The target is a STAS domain-containing protein from Streptomyces. Its site combines helices and loops, with hydrophobic side chains lying beside charged and polar ones. The binder is a 68-residue minibinder that meets it with two helices.

Target sequence: MRIPFTVTHTRSDRGRADVLSPAGEIDHEARPALERTLDALSRPVGQVHLDMARVTFMDSAGLHFLARLELLVGLDGGRLRVTGLGAQPSRVVDLARTLPSLPDLLVSADCVR

Starting binder: SPELRRRFLVDHNFLLRAYRAFQARARAPGLSPEERADAEDTVRRSRLNLESVRDDYRAELAREEAAQ

Predicted complex (target, then binder):
């Protein structure tokens, strides 16, 4: 059964915390939803928890999203926590770290695979 | 606008570098058939990401021109 791509975005009542829960495959079709998600973050960004547990596949669109999210959080002095990276997304992140433009991808994030 | 163009160039350059990295992985020796199929699918989808970013840019330019 194919799961359509979605992003669930919730905010903690304790303030300055966003939880982002994408589900499905992150590719070019996901880009509009991911752009809207980044635009909806409260600024300045505090804590962001990106829960990748329901993401089964990602490509360069996923890398692009991760890089933009980490940059945005870092510019605002916030913290990024990433959980639930499956095997395929983990391989893509590992490949990205060999790129000259992304040697530090998710280095400043609290990442649990 | 200059900001629209700058955003496009940053996004496009990022995706192009990622696309080339995926191409290099798909050509690596020693991949299992499953690994090669996965790598080739990632290359194809990453090319669509580049096309999508270009299409969005052209659409935004058209909207800016129509608004003048």

Every structure and outcome here is computed, and none has been measured. Each design mutates the current lead, the best binder so far, and is compared with it.

## Design 1

Problem: What does D38E do in the binder's second helix?

Solution: Predicted binding is greatly improved. Asp38 only grazes the target's Phe57 and Arg91, while Glu38 packs against target Gln88 and forms a salt bridge with Arg91. The extra methylene probably brings the charge within reach. This becomes the current lead.

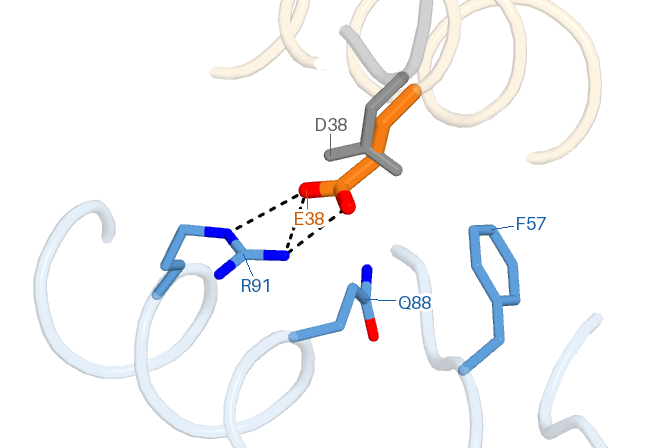
D38E near Phe57, Gln88 and Arg91, with the old side chain gray, the new one orange and target residues blue. The close-ups each come from a single predicted structure, whose polar contacts are dashed; the text goes by what most predictions agree on, which may be fewer bonds.

## Design 2

Problem: How does F14M fare in the first helix?

Solution: Predicted affinity falls sharply. Phe14 lies against the target's Leu63, His64, Ala67 and Leu102. Methionine loses Ala67, and its flexible chain probably fills this patch less well than a flat ring.

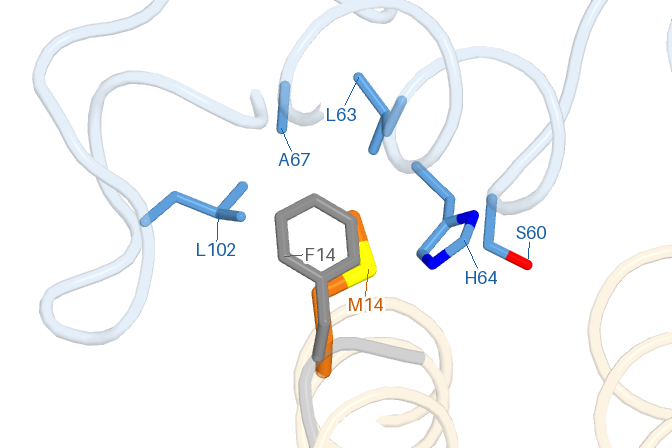
F14M with target Ser60, Leu63, His64, Ala67 and Leu102.

## Design 3

Problem: What comes of R7L + R17I + D41G + S46Q, spread over both helices?

Solution: The calculation strongly disfavors the set and cannot place the binder reliably. In the lead, Arg7 pairs with target Glu35, Arg17 touches target Ser101, Asp41 brushes target Phe57 and Ser46 hydrogen-bonds to target Ser60. Glycine also tends to weaken helices, but no single mutation can be blamed.

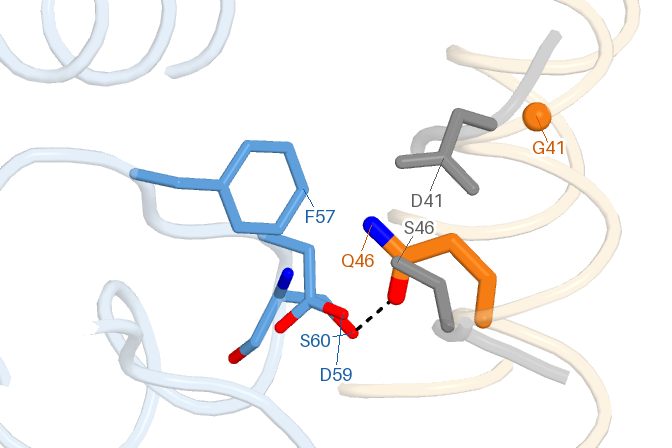
S46Q and D41G with target Phe57, Asp59 and Ser60.

## Design 4

Problem: What happens when D11R reverses a charge in the first helix?

Solution: Predicted binding is reduced. Arg11 still packs on the target's His64 but gives up the aspartate's hydrogen bond to it. A new salt bridge with target Glu35 apparently cannot offset that loss and the nearby like charge of target Arg31.

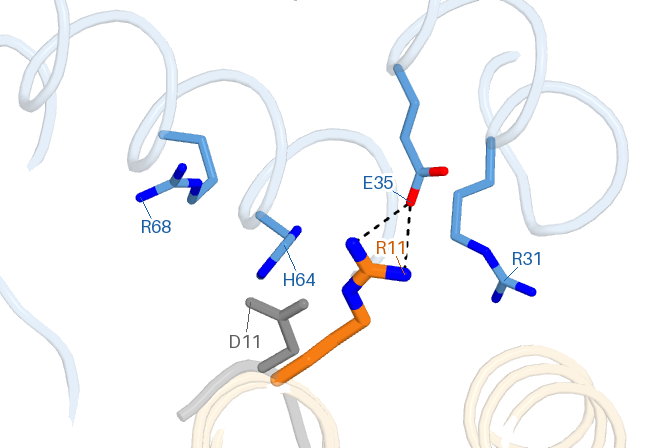
D11R with target Arg31, Glu35, His64 and Arg68.

## Design 5

Problem: Does R17K, in the first helix, make a difference?

Solution: Predicted binding is essentially unchanged. Lysine keeps arginine's contact with the target's Ser101 and adds Leu102, so either long, basic side chain seems to serve. The lead retains Arg17.

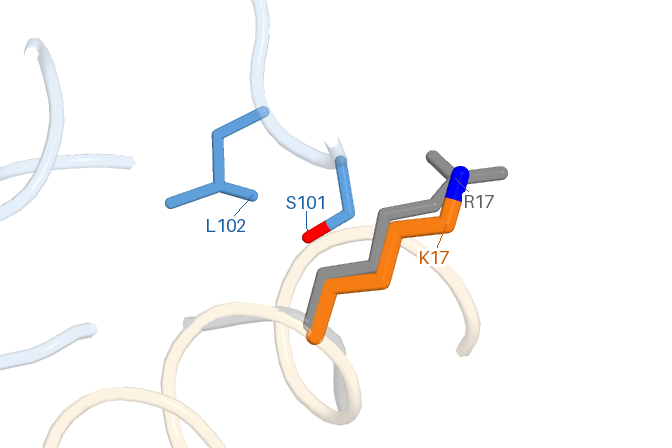
R17K with target Ser101 and Leu102.

## Design 6

Problem: What is the effect of F14Q?

Solution: This design is far inferior by the score. Glutamine touches only the target's His64, abandoning Leu63, Ala67 and Leu102. Together with the methionine result, this suggests that the patch needs a broad hydrophobic surface.

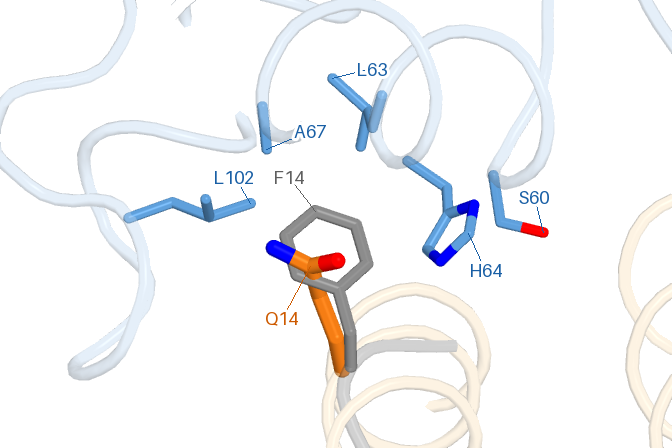
F14Q with target Ser60, Leu63, His64, Ala67 and Leu102.

## Design 7

Problem: How does the first helix respond to A18K?

Solution: Predicted affinity drops steeply, and no dependable bound structure emerges. Ala18 sits against the target's Ser60, where a long, charged side chain probably lacks room.

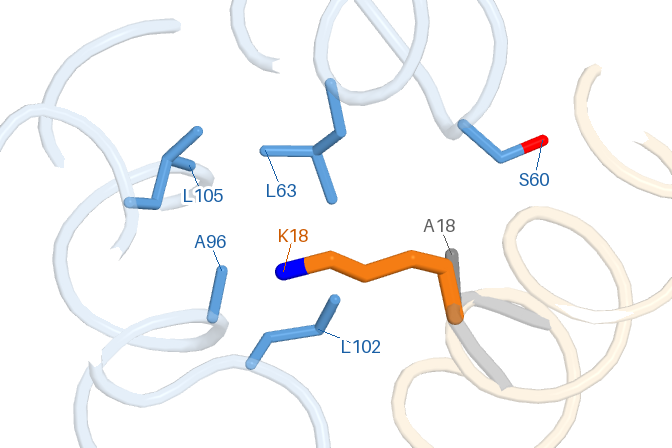
A18K laid onto the earlier design's pose, with target Ser60, Leu63, Ala96, Leu102 and Leu105.

## Design 8

Problem: What about A18Y at the same position?

Solution: Predicted binding is greatly reduced. Tyrosine reaches beyond the target's Ser60 to Leu63 and Leu102, but binder Phe14 loses Leu102, and binder Phe22 loses target Asp59 and Val92. Bulk here seems to disrupt the neighbors' packing.

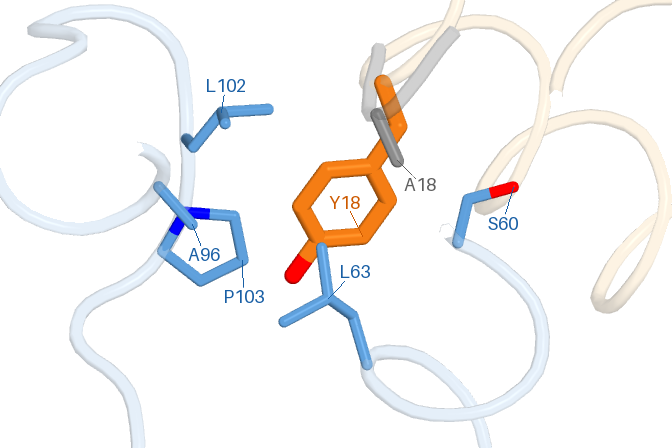
A18Y with target Ser60, Leu63, Ala96, Leu102 and Pro103.

## Design 9

Problem: What does S52D bring to the second helix?

Solution: Predicted affinity rises. Serine's hydrogen bond to the target's Arg31 gives way to a salt bridge, and Asp52 also packs against and hydrogen-bonds to target His28. Matching the arginine's charge plausibly outweighs binder Phe14 slipping off target Leu102. The current lead now carries D38E + S52D.

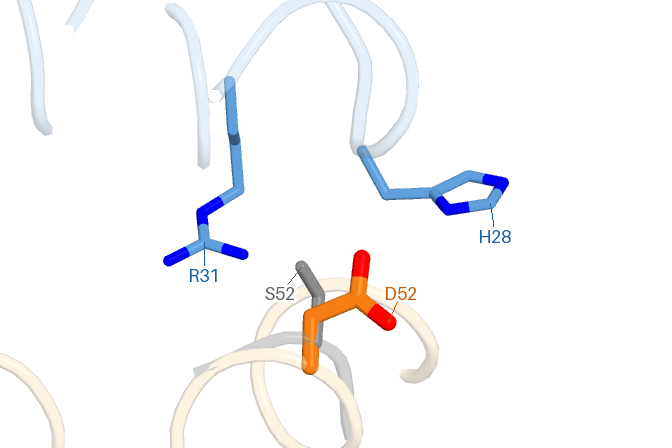
S52D with target His28 and Arg31.

## Design 10

Problem: How does R7E + T42I + L48R + N49Y, spanning both helices, compare?

Solution: The calculation favors the combination, and all four mutations join the current lead. Asn49 hydrogen-bonded to the target's Asp59, Ser60 and His28 backbone. Tyr49 instead spreads over target His28, Arg31, Ala61 and His64, hydrogen-bonding to His64. Ile42 adds target Phe57 to threonine's Asp59 contact, and Arg48 rests on His28 as leucine did. By now, position 7 has no stable contact with either side chain.

Elsewhere, binder Phe14 regains target Leu102, while binder Asp52 loses its hydrogen bond to His28. Broader packing may explain the gain, though no mutation is tested alone.

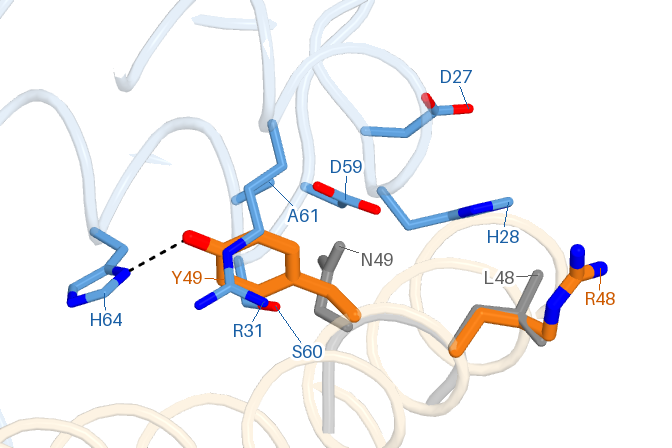
N49Y and L48R with target Asp27, His28, Arg31, Asp59, Ser60, Ala61 and His64.

## Design 11

Problem: What follows when D56N removes a charge from the second helix?

Solution: Predicted affinity holds about level. Asparagine still packs on the target's Arg31 but lacks the aspartate's salt bridge, which therefore seems dispensable. The lead keeps Asp56.

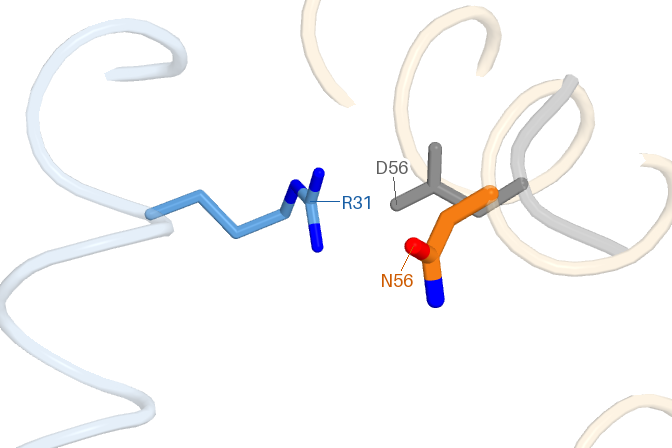
D56N with target Arg31.

## Design 12

Problem: Where does D11E + A18V + D41N + S46T leave the binder?

Solution: It is far inferior by the score. Glu11 trades the hydrogen bond to target His64 for a salt bridge with target Arg31, and lies near the like-charged Glu35. Val18 meets target Leu102, which binder Phe14 loses. Asn41 draws back from target Phe57, and Thr46 keeps a hydrogen bond to target Ser60 but loses serine's backbone-mediated ones. These effects cannot be separated.

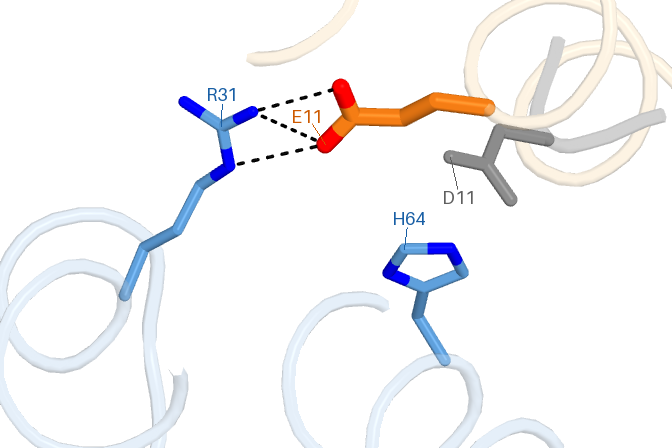
D11E with target Arg31 and His64.

## Design 13

Problem: How does A21Y perform in the first helix?

Solution: The calculation disfavors it. Tyrosine keeps alanine's contact with the target's Leu99, adds Leu95 and hydrogen-bonds to Thr98. However, binder Phe22 loses target Asp59 and Leu95, so the new ring may gain at its neighbor's expense.

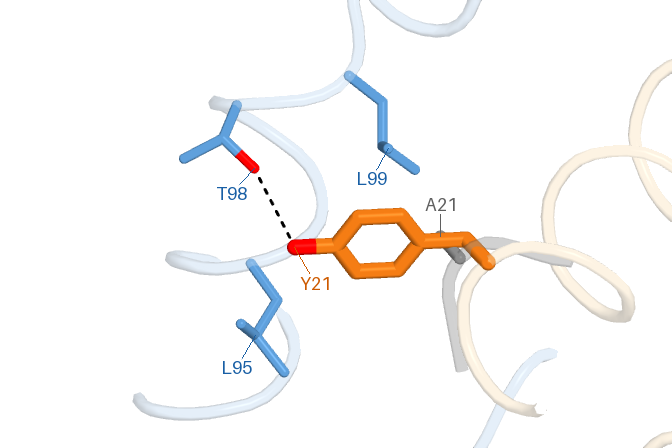
A21Y with target Leu95, Thr98 and Leu99.

## Design 14

Problem: What does D56H change?

Solution: Predicted binding stays about the same. Like asparagine, histidine rests on the target's Arg31 without a salt bridge, again suggesting that this charge matters little. Asp56 stays.

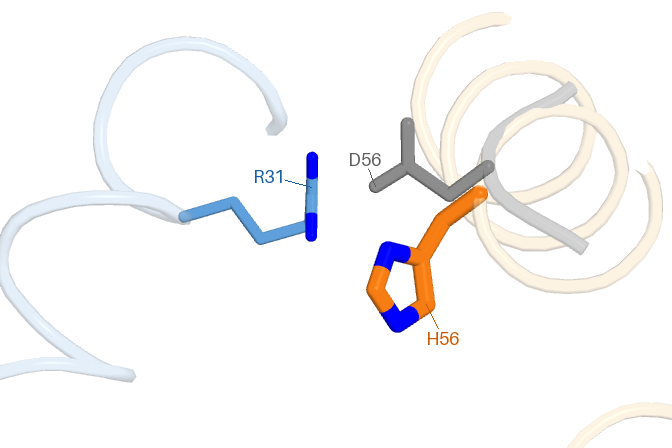
D56H with target Arg31.

## Design 15

Problem: What happens when L15N makes a first-helix position polar?

Solution: The calculation shows no clear preference. Asparagine keeps leucine's contact with the target's His64 and lets go of Ser60, so a hydrophobic side chain appears optional here. The lead retains Leu15.

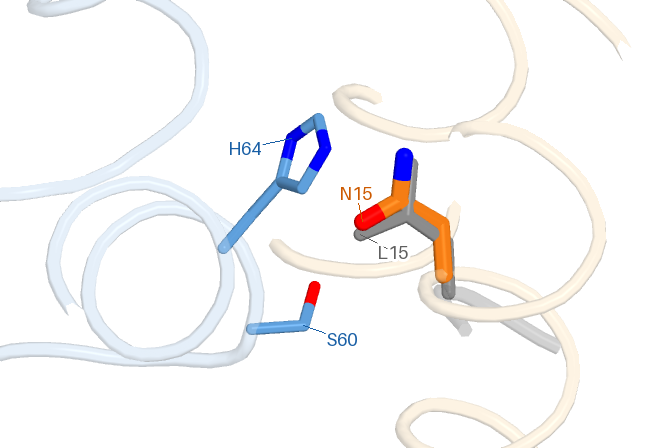
L15N with target Ser60 and His64.

## Design 16

Problem: What is the outcome of D11Y + A18E + R48H + D56F?

Solution: Predicted binding is sharply reduced, with no trustworthy pose. The set replaces binder residues that contact the target's His64, His28 and Arg31, and enlarges Ala18. Earlier single mutations make positions 11 and 18 plausible causes, but neither is isolated here.

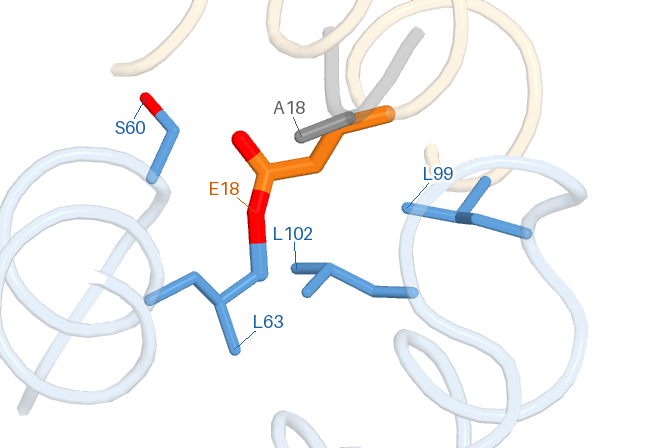
A18E with target Ser60, Leu63, Leu99 and Leu102.

## Design 17

Problem: How does S46D fare in the second helix?

Solution: Predicted affinity falls. Aspartate still hydrogen-bonds to the target's Ser60, but it loses serine's backbone hydrogen bond with target Asp59 and puts a like charge beside that residue. Binder Phe22 also loses Asp59 and Ser60. A small, neutral side chain probably suits this spot better.

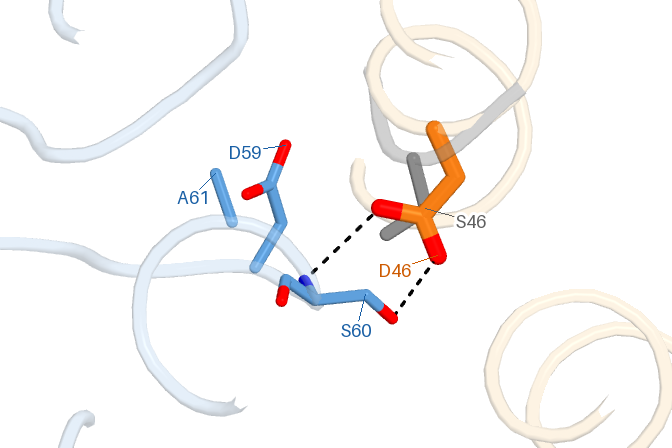
S46D with target Asp59, Ser60 and Ala61.

## Design 18

Problem: What does D11V do?

Solution: Predicted binding is reduced. Valine packs on the target's His64 but cannot hydrogen-bond through its side chain. Arginine lost the same bond, which suggests that packing alone is not enough here.

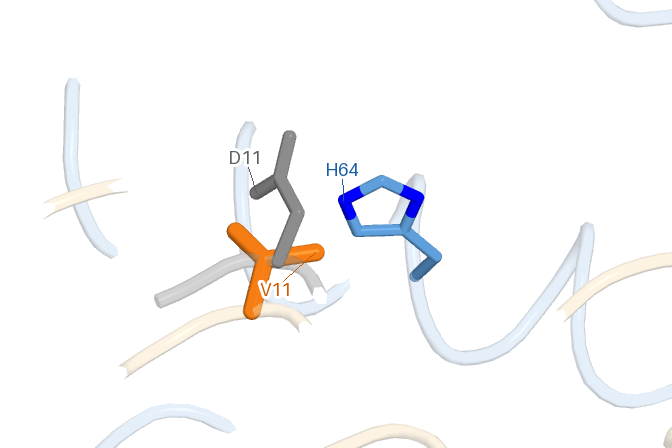
D11V with target His64.

## The overall best

Design 10 is the best, carrying R7E + D38E + T42I + L48R + N49Y + S52D. It is far superior to the start by the score, and its interface is predicted with confidence.

Final binder: SPELRREFLVDHNFLLRAYRAFQARARAPGLSPEERAEAEDIVRRSRRYLEDVRDDYRAELAREEAAQ

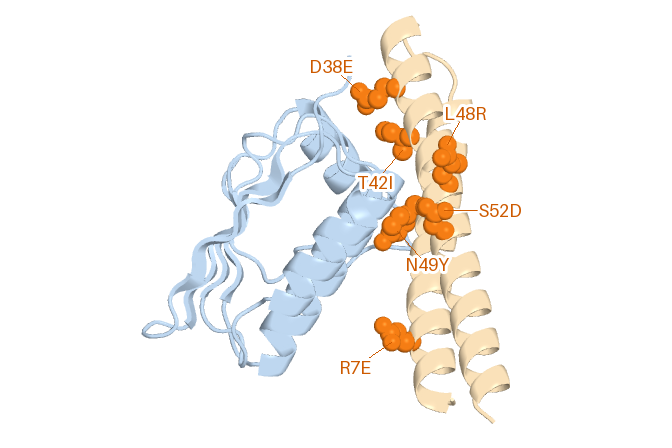
The final complex, with the target pale blue, the binder pale orange and side chains that differ from the start as orange spheres.

## What this target wants

On the first helix, the predictions favor an aromatic Phe14 against the target's Leu63, His64, Ala67 and Leu102, and Asp11 hydrogen-bonded to His64. They favor small residues at binder positions 18 and 21. These appear to leave room for Phe14 and for Phe22, which covers target Leu63, Val92 and Leu95 but is never mutated.

On the second helix, they favor Glu38 reaching target Arg91, Asp52 near target Arg31, and a small, neutral Ser46 at target Ser60. Ile42 and Tyr49 add packing, though they are supported only as part of a group. Binder Arg45, also never mutated, pairs with target Glu25 and Asp27. Positions 15, 17 and 56 tolerate the single mutations tried.

The predictions argue against removing the ring at binder position 14, adding bulk at 18 or 21, giving up Asp11's hydrogen bond, or placing an acid at 46 beside the target's Asp59.